Researcher: The target is a bacterial SCP2 domain-containing protein.

Target sequence: MSTFPSLDYVQALRAHCNSLEPFNKATEWADVNLVLTFGEKRFWLKVYRGQIIDVMEYLPMSNAFGYRVVVSGQEDAWRDLMSGTKSWALLSTGRITIDGDLLEANRIHEALCLLVESLADVPEEK

Starting minibinder: DEEEEELEKVLEKADERQLQRMAMYFRRRIRSLEDMGEDNSERLEELSGQFIEVLEFRKELAARQ

Predicted starting complex, target first:
């Protein structure tokens, strides 16, 4: 059952992103860890050479791996995205943000945009 | 085009700060695709059209003030 926001949902999101040729190309040379925040729920993702190769729930006291990029938004912003609000509307108005190490974020900027867009294509399942 | 209609709705209600943020978003995404060095002419054409539309609305807003 992949209900938003859950680790199972993020695994579905990972599978979707990994199936996208533009995402594979945008991350072809990537070696970066990022945190994806859905309100109070946070998930750590490892992006390596064309793939999201690992995901886990981010618990600051128990996560030793670090990260360089954060993609954040309140739950309502993400649910609006899943309901048809365009990703550019949420990103351009600051309801969803990309932060962290600017050099690292810029290197994979298109991939981060595709990741955000992908929530529109990964519905909740029961 | 549903995408074009959605953009126009947002632009009609946007203030200068929003228009600035939107212009930065489209420019940054266009630059990222160009820096990747791949032929994405369809995606670049769409993004460029959106960027131009934002700039036209900024010009119109400035003219009213």
């Amino acid at each position: 059952m992949s209900t938003f926001p859950s680790l199972d949902y993020v695994q579905a999101l990972r599978a979707h992103c990994n199936s996208l040729e533009p995402f594979n190309k945008a991350t072809e040379w990537a070696d970066v860890n990022l945190v994806l925040t859905f309100g109070e729920k946070r998930f750590w993702l490892k992006v390596y050479r064309g793939q999201i190769i690992d995901v886990m729930e981010y618990l600051p006291m128990s996560n030793a791996f670090g990260y360089r990029v954060v993609v954040s938004g309140q739950e309502d912003a993400w649910r609006d995205l899943m309901s048809g609000t365009k990703s550019w509307a949420l990103l351009s108005t600051g309801r969803i943000t990309i932060d962290g190490d600017l050099l690292e974020a810029n290197r994979i900027h298109e991939a981060l945009c595709l990741l955000v867009e992908s929530l529109a294509d990964v519905p909740e399942e029961k | 085009d549903e995408e074009e209609e959605e953009l126009e709705k947002v632009l009609e209600k946007a203030d200068e700060r929003q228009l600035q943020r939107m212009a930065m978003y489209f420019r940054r995404r266009i630059r990222s695709l160009e820096d990747m060095g791949e032929d994405n002419s369809e995606r670049l054409e769409e993004l460029s059209g959106q960027f131009i539309e934002v700039l036209e609305f900024r010009k119109e807003l400035a003219a009213r003030q």

Modeller: All structures and binding outcomes here are computed, not measured.

Researcher: In the first trial, does L33R+E38W favour or disfavour binding?

Modeller: It is predicted to disfavour binding, so the starting design remains the parent, the design we build on. Binder Leu33, in helix 2, rests against target Glu110, while the binder's loop residue Glu38 grazes target Lys25. The variant has no reliable placement on the target, and the two mutations' effects cannot be separated.

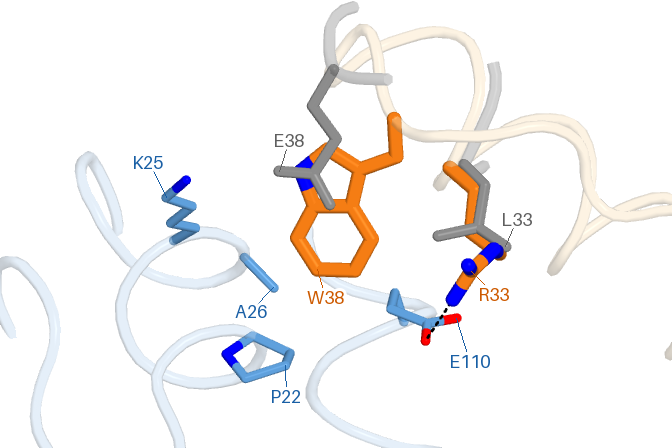
L33R+E38W near target Lys25 and Glu110, with old side chains gray, new ones orange and target residues blue. Throughout, dashed lines are the polar contacts of just the one model drawn; some don't hold up in repeat predictions, and the text doesn't count them.

Researcher: Would swapping the parent for the M22N variant improve our hit?

Modeller: No, it is a large predicted setback. Met22, in binder helix 2, lies against target Trp88 and Ser92, and with asparagine no convincing complex emerges. A shorter, polar side chain probably cannot replace methionine's hydrophobic contact.

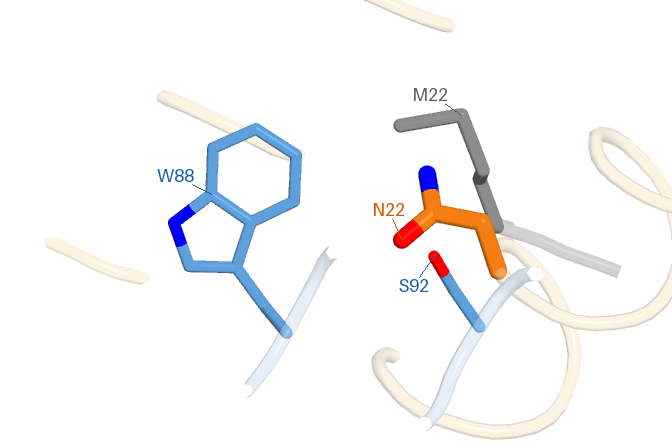
M22N overlaid on the parent's pose, beside target Trp88 and Ser92.

Researcher: Does R29S weaken the interaction?

Modeller: No, the modelled interaction tightens, and R29S is carried forward. Arg29, in binder helix 2, touches target Glu110 and Cys113 and forms salt bridges with Glu110 and Glu117. Serine trades these for a hydrogen bond to target His109.

Binder Arg21, Met22 and Tyr25 gain contacts with target Gly94, Thr93 and His109, respectively. Binder Glu6 leaves target Lys86, binder Val10 leaves target Trp88, and Arg21 loses its hydrogen bond to the Thr93 backbone. The smaller residue may let helix 2 settle better, outweighing the lost salt bridges.

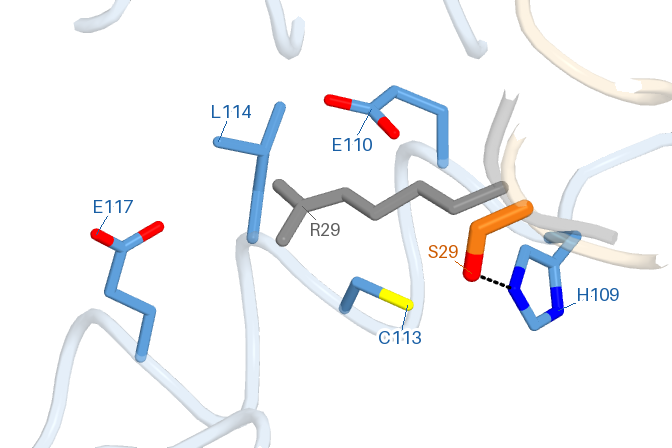
R29S with target His109, Glu110, Cys113 and Glu117.

Researcher: Is the interaction likely to be reinforced by E6Y+F26W?

Modeller: No, it is predicted to be badly undermined. Binder Glu6 in helix 1 and Phe26 in helix 2 both meet target Trp88, with Phe26 also reaching target Ser92. The variant cannot be placed with confidence. Larger rings may crowd Trp88, though either mutation could be responsible.

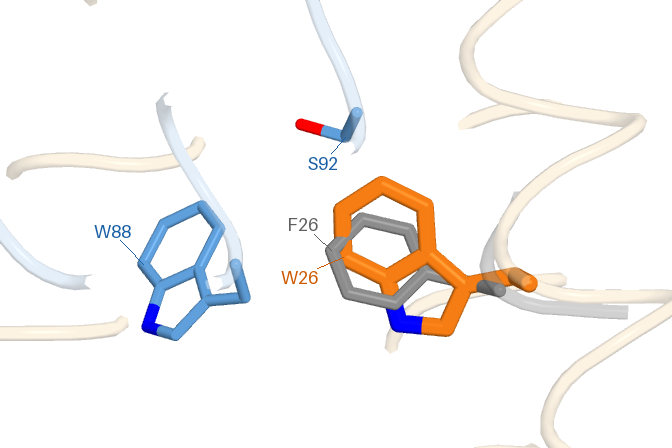
F26W beside target Trp88 and Ser92.

Researcher: Does Y25F+M36L favour or disfavour binding?

Modeller: It favours binding in the prediction, and both helix 2 mutations join the parent. Binder Phe25 keeps tyrosine's contacts with target Trp88, Leu91, Ser92, His109 and Cys113, so the hydroxyl appears dispensable. Binder Leu36, like methionine, sits against target Ala26 and Glu110. These unchanged contacts do not explain the gain or show which mutation supplies it.

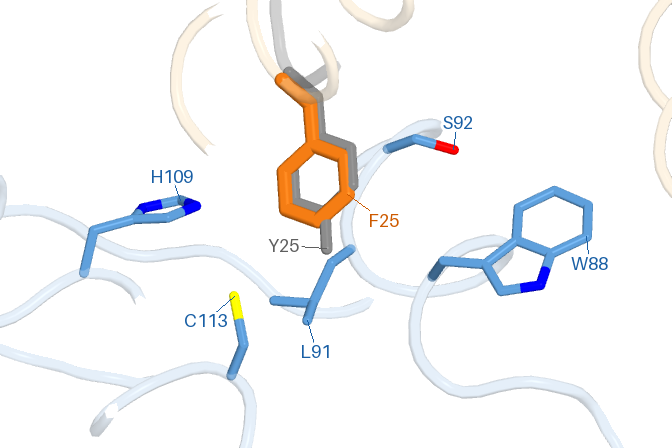
Y25F among target Trp88, Leu91, Ser92, His109 and Cys113.

Researcher: Would the R21T+R28H variant improve on the parent?

Modeller: No, the computed result is a large setback. In binder helix 2, Arg21 stretches along target Ser92, Thr93 and Gly94, whereas threonine only brushes Ser92. Binder His28 keeps Arg28's contact with target His109 but loses the hydrogen bond to target Asn106. Both replacements are shorter, so lost reach is a plausible cause.

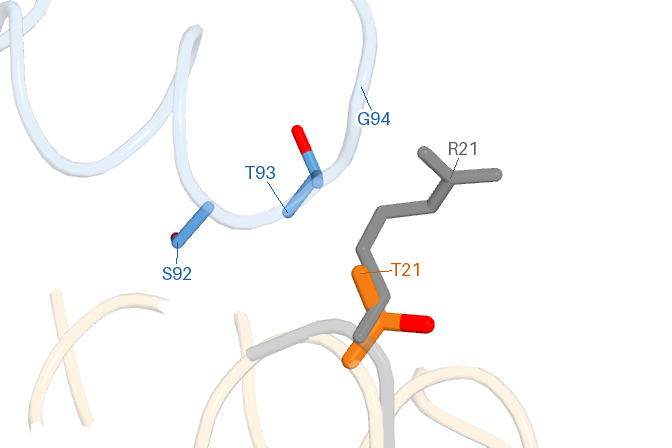
R21T beside target Ser92, Thr93 and Gly94.

Researcher: Does R17A+R21Y+E38L weaken the interaction?

Modeller: Yes, it greatly weakens the predicted interaction. Binder position 17, in helix 2, has no stable target contact before or after. Binder Tyr21 retains target Ser92 and Gly94 but misses Thr93. Binder Leu38 gives up glutamate's salt bridge to target Lys25 and scarcely reaches it. Binder Glu3 also loses its hydrogen bond to target Trp88. Any of these losses could contribute.

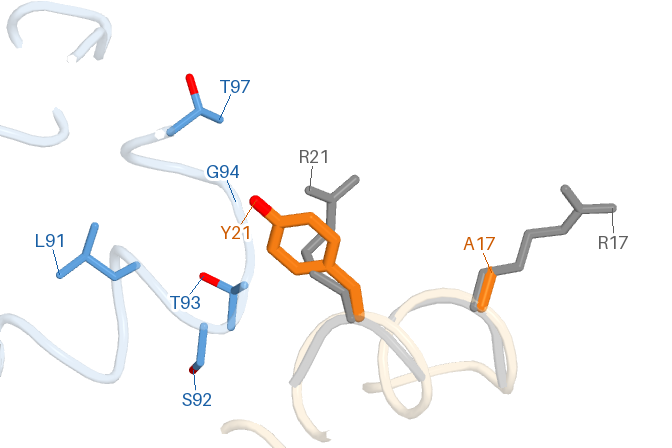
R17A+R21Y with target Leu91, Ser92, Thr93 and Gly94.

Researcher: Is R21Y+R28Y+R43E likely to reinforce the interaction?

Modeller: No, it is expected to undermine it severely, leaving no dependable bound arrangement. Besides replacing the arginines that meet target Thr93 and Asn106, it removes the salt bridge from Arg43, in binder helix 3, to target Glu110. Glutamate there may repel Glu110, but this trial does not isolate that effect.

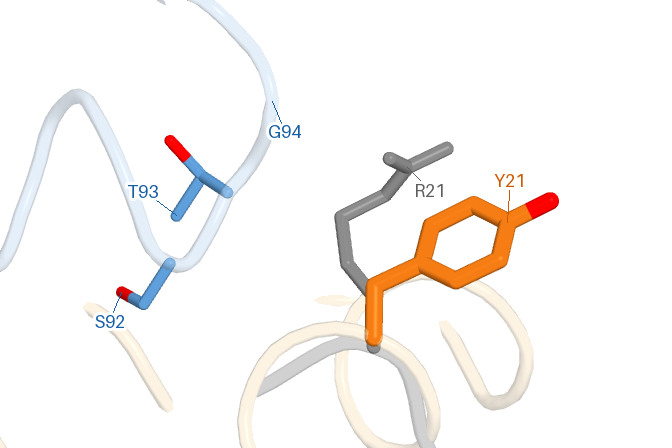
R21Y overlaid on the parent's pose, near target Ser92, Thr93 and Gly94.

Researcher: Is binding favoured or disfavoured by E3D+S29H?

Modeller: Predicted binding is disfavoured. In binder helix 1, Asp3 keeps the salt bridge to target Lys86 but no longer packs against it, and touches target Trp88 without glutamate's hydrogen bond. Binder His29 exchanges serine's hydrogen bond to target His109 for one to Glu110, and leans on target His109 and Cys113. A preference for a small residue at 29 would fit both this and the arginine result, though E3D may be the cause.

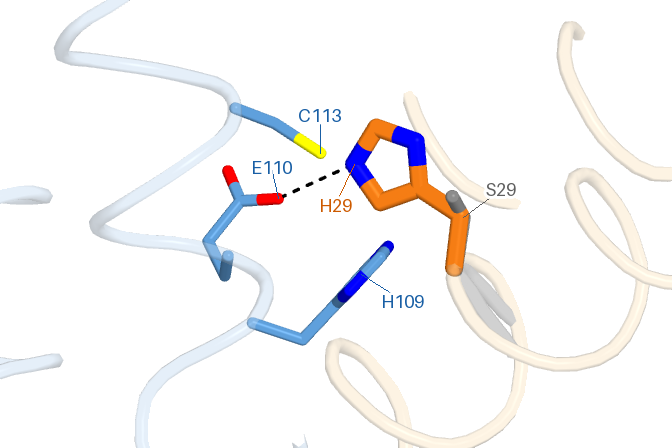
S29H with target His109, Glu110 and Cys113.

Researcher: Would taking L33R alone improve our hit?

Modeller: No, it is a major setback in the modelling, with no trustworthy placement. Binder Leu33 lies against target Glu110, so arginine might seem a natural partner. However, glutamate also has a nonpolar stem, and compact leucine probably fits there better than a long, charged side chain.

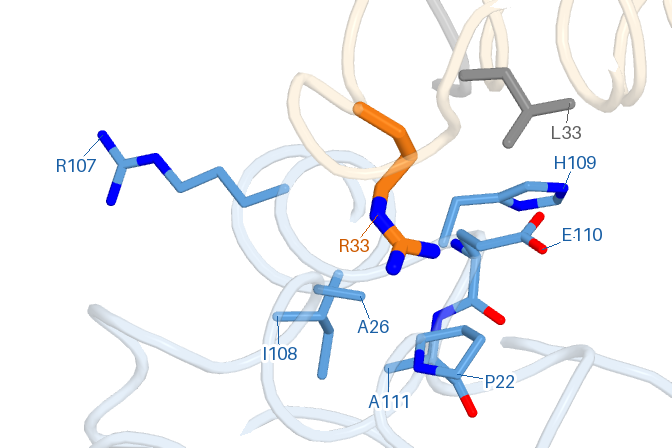
L33R overlaid on the parent's pose, near target Pro22, Ala26, His109 and Glu110.

Researcher: Does F26N+S29A+S32A weaken the interaction?

Modeller: Yes, the computed interaction weakens sharply, and the binder's position becomes uncertain. In binder helix 2, Phe26 loses the ring that meets target Trp88 and Ser92. The alanines remove the hydroxyls of binder Ser29 and Ser32, which hydrogen-bond to target His109 and the Glu110 backbone, respectively. Lost packing, lost hydrogen bonds or both may matter.

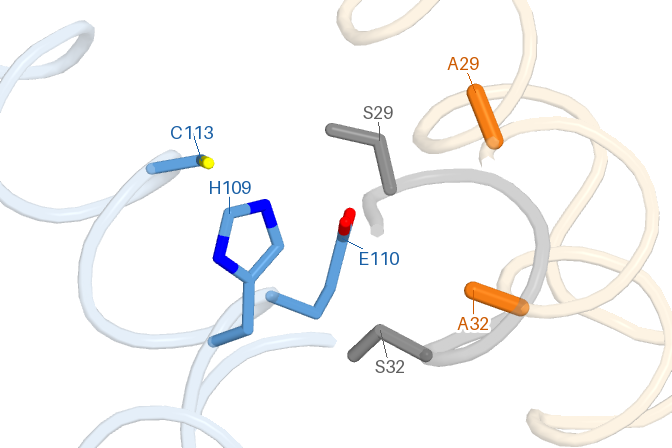
S29A+S32A overlaid on the parent's pose, beside target His109, Glu110 and Cys113.

Researcher: Is the interaction likely to be reinforced by E6R+R21V+Q50L?

Modeller: No, the prediction has it heavily undermined, with no clear docking. In the parent, binder Glu6 touches target Trp88, and Gln50 in binder helix 3 just skims it. Valine at binder position 21 is probably too short to follow arginine along target Ser92 to Gly94, and it suits helices less well, but the other mutations may share the blame.

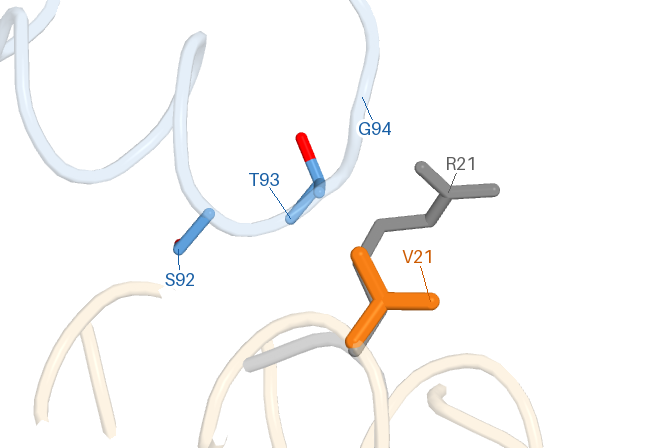
R21V overlaid on the parent's pose, with target Ser92, Thr93 and Gly94.

Researcher: Does F26W+R28I favour or disfavour binding?

Modeller: It strongly disfavours modelled binding, and the new contacts cannot be read reliably. Isoleucine's side chain cannot make binder Arg28's hydrogen bond to target Asn106, and tryptophan may be too bulky where binder Phe26 meets target Trp88. Both trials containing F26W fare poorly, though neither tests it alone.

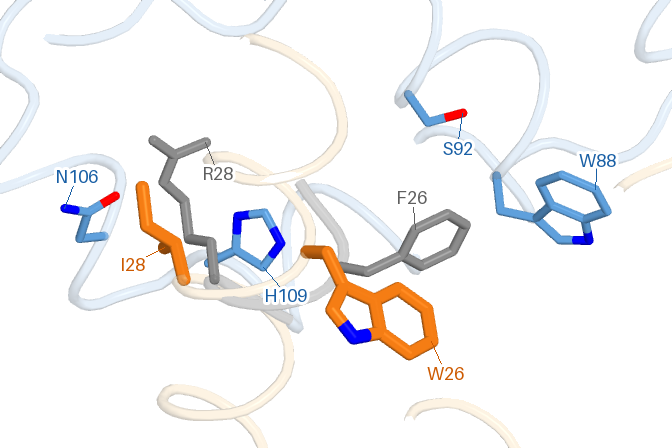
F26W+R28I overlaid on the parent's pose, with target Trp88, Ser92, Asn106 and His109.

Researcher: Would swapping the parent for V10L+M22S+R43M improve our hit?

Modeller: No, a large setback is predicted, without a credible complex. In the parent, Val10 in binder helix 1 hardly reaches target Thr93, binder Met22 rests on target Ser92, and binder Arg43 pairs with target Glu110. Methionine cannot keep that salt bridge. M22S also echoes M22N, consistent with short polar residues being unsuitable there.

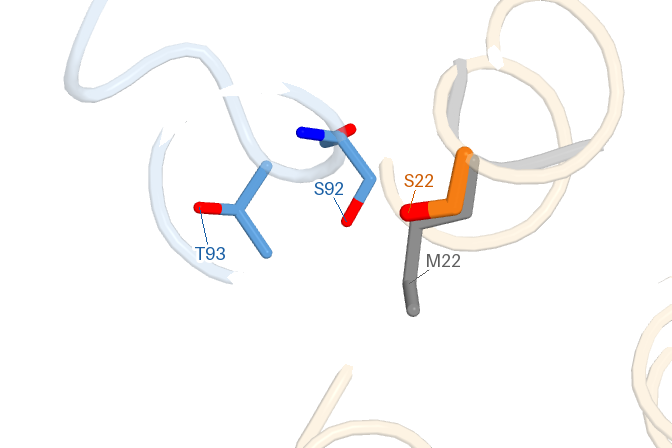
M22S overlaid on the parent's pose, beside target Ser92 and Thr93.

Researcher: Does E4I+L44Y+E53T weaken the interaction?

Modeller: No, the predicted interaction tightens greatly, and this variant becomes the parent. Binder position 4 in helix 1 and positions 44 and 53 in helix 3 make no lasting target contact before or after. Elsewhere, binder Gln18 gains a hydrogen bond to the target's Thr93 backbone, the binder's Leu36 backbone gains one to target Lys25, and binder Arg43 now packs against target Glu110. Binder Glu38 stops packing against Lys25 but keeps its salt bridge. The mutations may adjust how the helices sit together, but the contacts do not reveal how, or which matters.

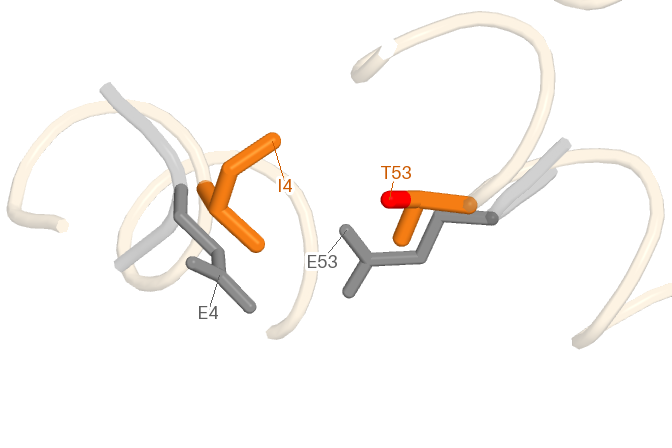
E4I+E53T, with no target residue close enough to be drawn.

Researcher: Is D35A+E38L likely to reinforce the interaction?

Modeller: No, it is expected to undermine it greatly, and no binding position is well supported. Asp35, in binder helix 2, has no persistent target contact, while binder Glu38 pairs with target Lys25. Losing that salt bridge is a plausible cause, as in the earlier E38L trial, though D35A could act indirectly.

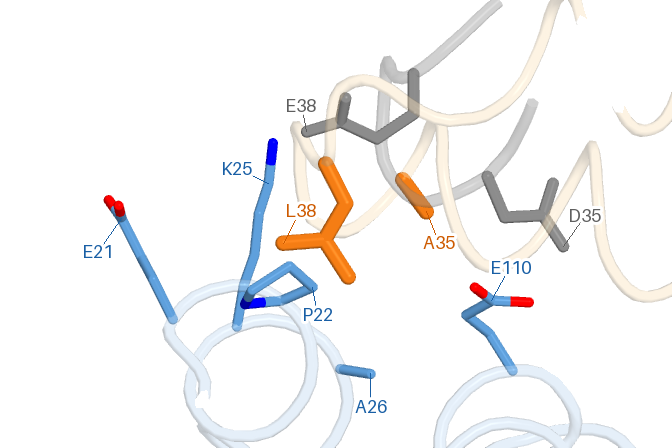
D35A+E38L overlaid on the parent's pose, near target Pro22, Lys25, Ala26 and Glu110.

Researcher: Does V10I+Q50M favour or disfavour binding?

Modeller: It favours predicted binding, and both mutations are kept. Binder Val10 only grazes target Thr93, and binder Gln50 only grazes target Trp88. Ile10 and Met50 both pack against Trp88, from helices 1 and 3. Fuller nonpolar cover of that ring probably helps, though neither mutation can be credited alone.

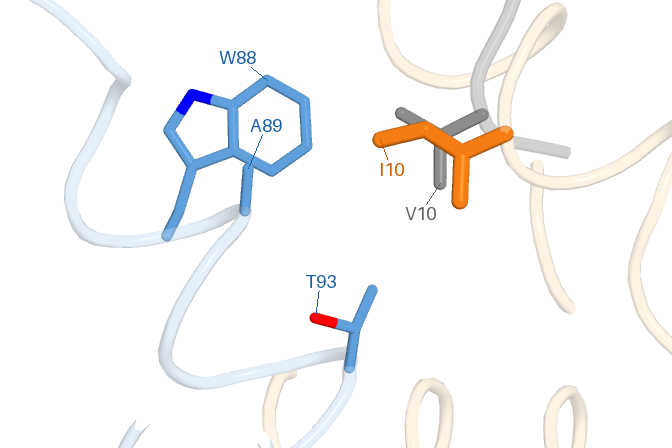
V10I with target Trp88, Ala89 and Thr93.

Researcher: Which design is best overall?

Modeller: The one carrying E4I+V10I+Y25F+R29S+M36L+L44Y+Q50M+E53T. It is predicted to be far better than the start, with a confidently modelled interface.

Final sequence: DEEIEELEKILEKADERQLQRMAMFFRRSIRSLEDLGEDNSERYEELSGMFITVLEFRKELAARQ

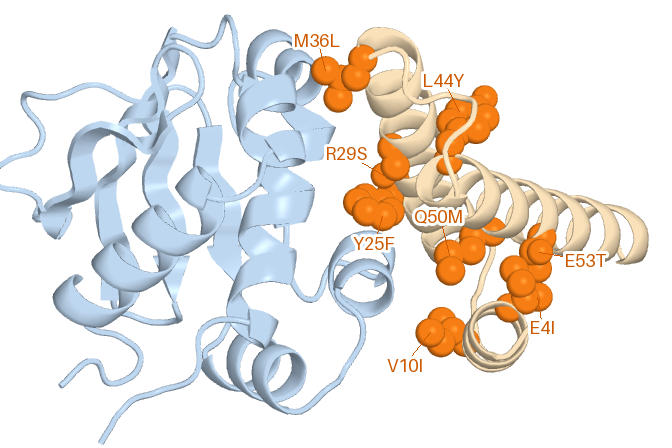
The final complex, with the target pale blue, the binder pale orange and side chains that differ from the start as orange spheres.

Researcher: What does this target want from a binder?

Modeller: The predictions favour a nonpolar enclosure for target Trp88, built from binder Leu7, Ile10, Phe25, Phe26 and Met50. Binder Glu3 and Glu6 also touch it, with Glu3 pairing with target Lys86. Along target Ser92 to Gly94, they favour long, flexible side chains: binder Arg21 and Met22 for packing, and Gln18 for a hydrogen bond to the backbone.

Around target His109 and Glu110, they favour small hydrogen-bonding residues at binder positions 29 and 32, leucines at 33 and 36, and arginine at 28. Complementary charges complete the interface, with binder Glu38 facing target Lys25 and binder Arg43 facing target Glu110 and Glu117.

The clearest things to avoid in the binder are asparagine at 22 and arginine at 29 or 33. Less certainly, since the mutations come in combinations, the predictions discourage replacing Arg21, Phe26, Arg28, Glu38 or Arg43. They also favour exploring positions outside the interface, where mutations bring a large computed gain.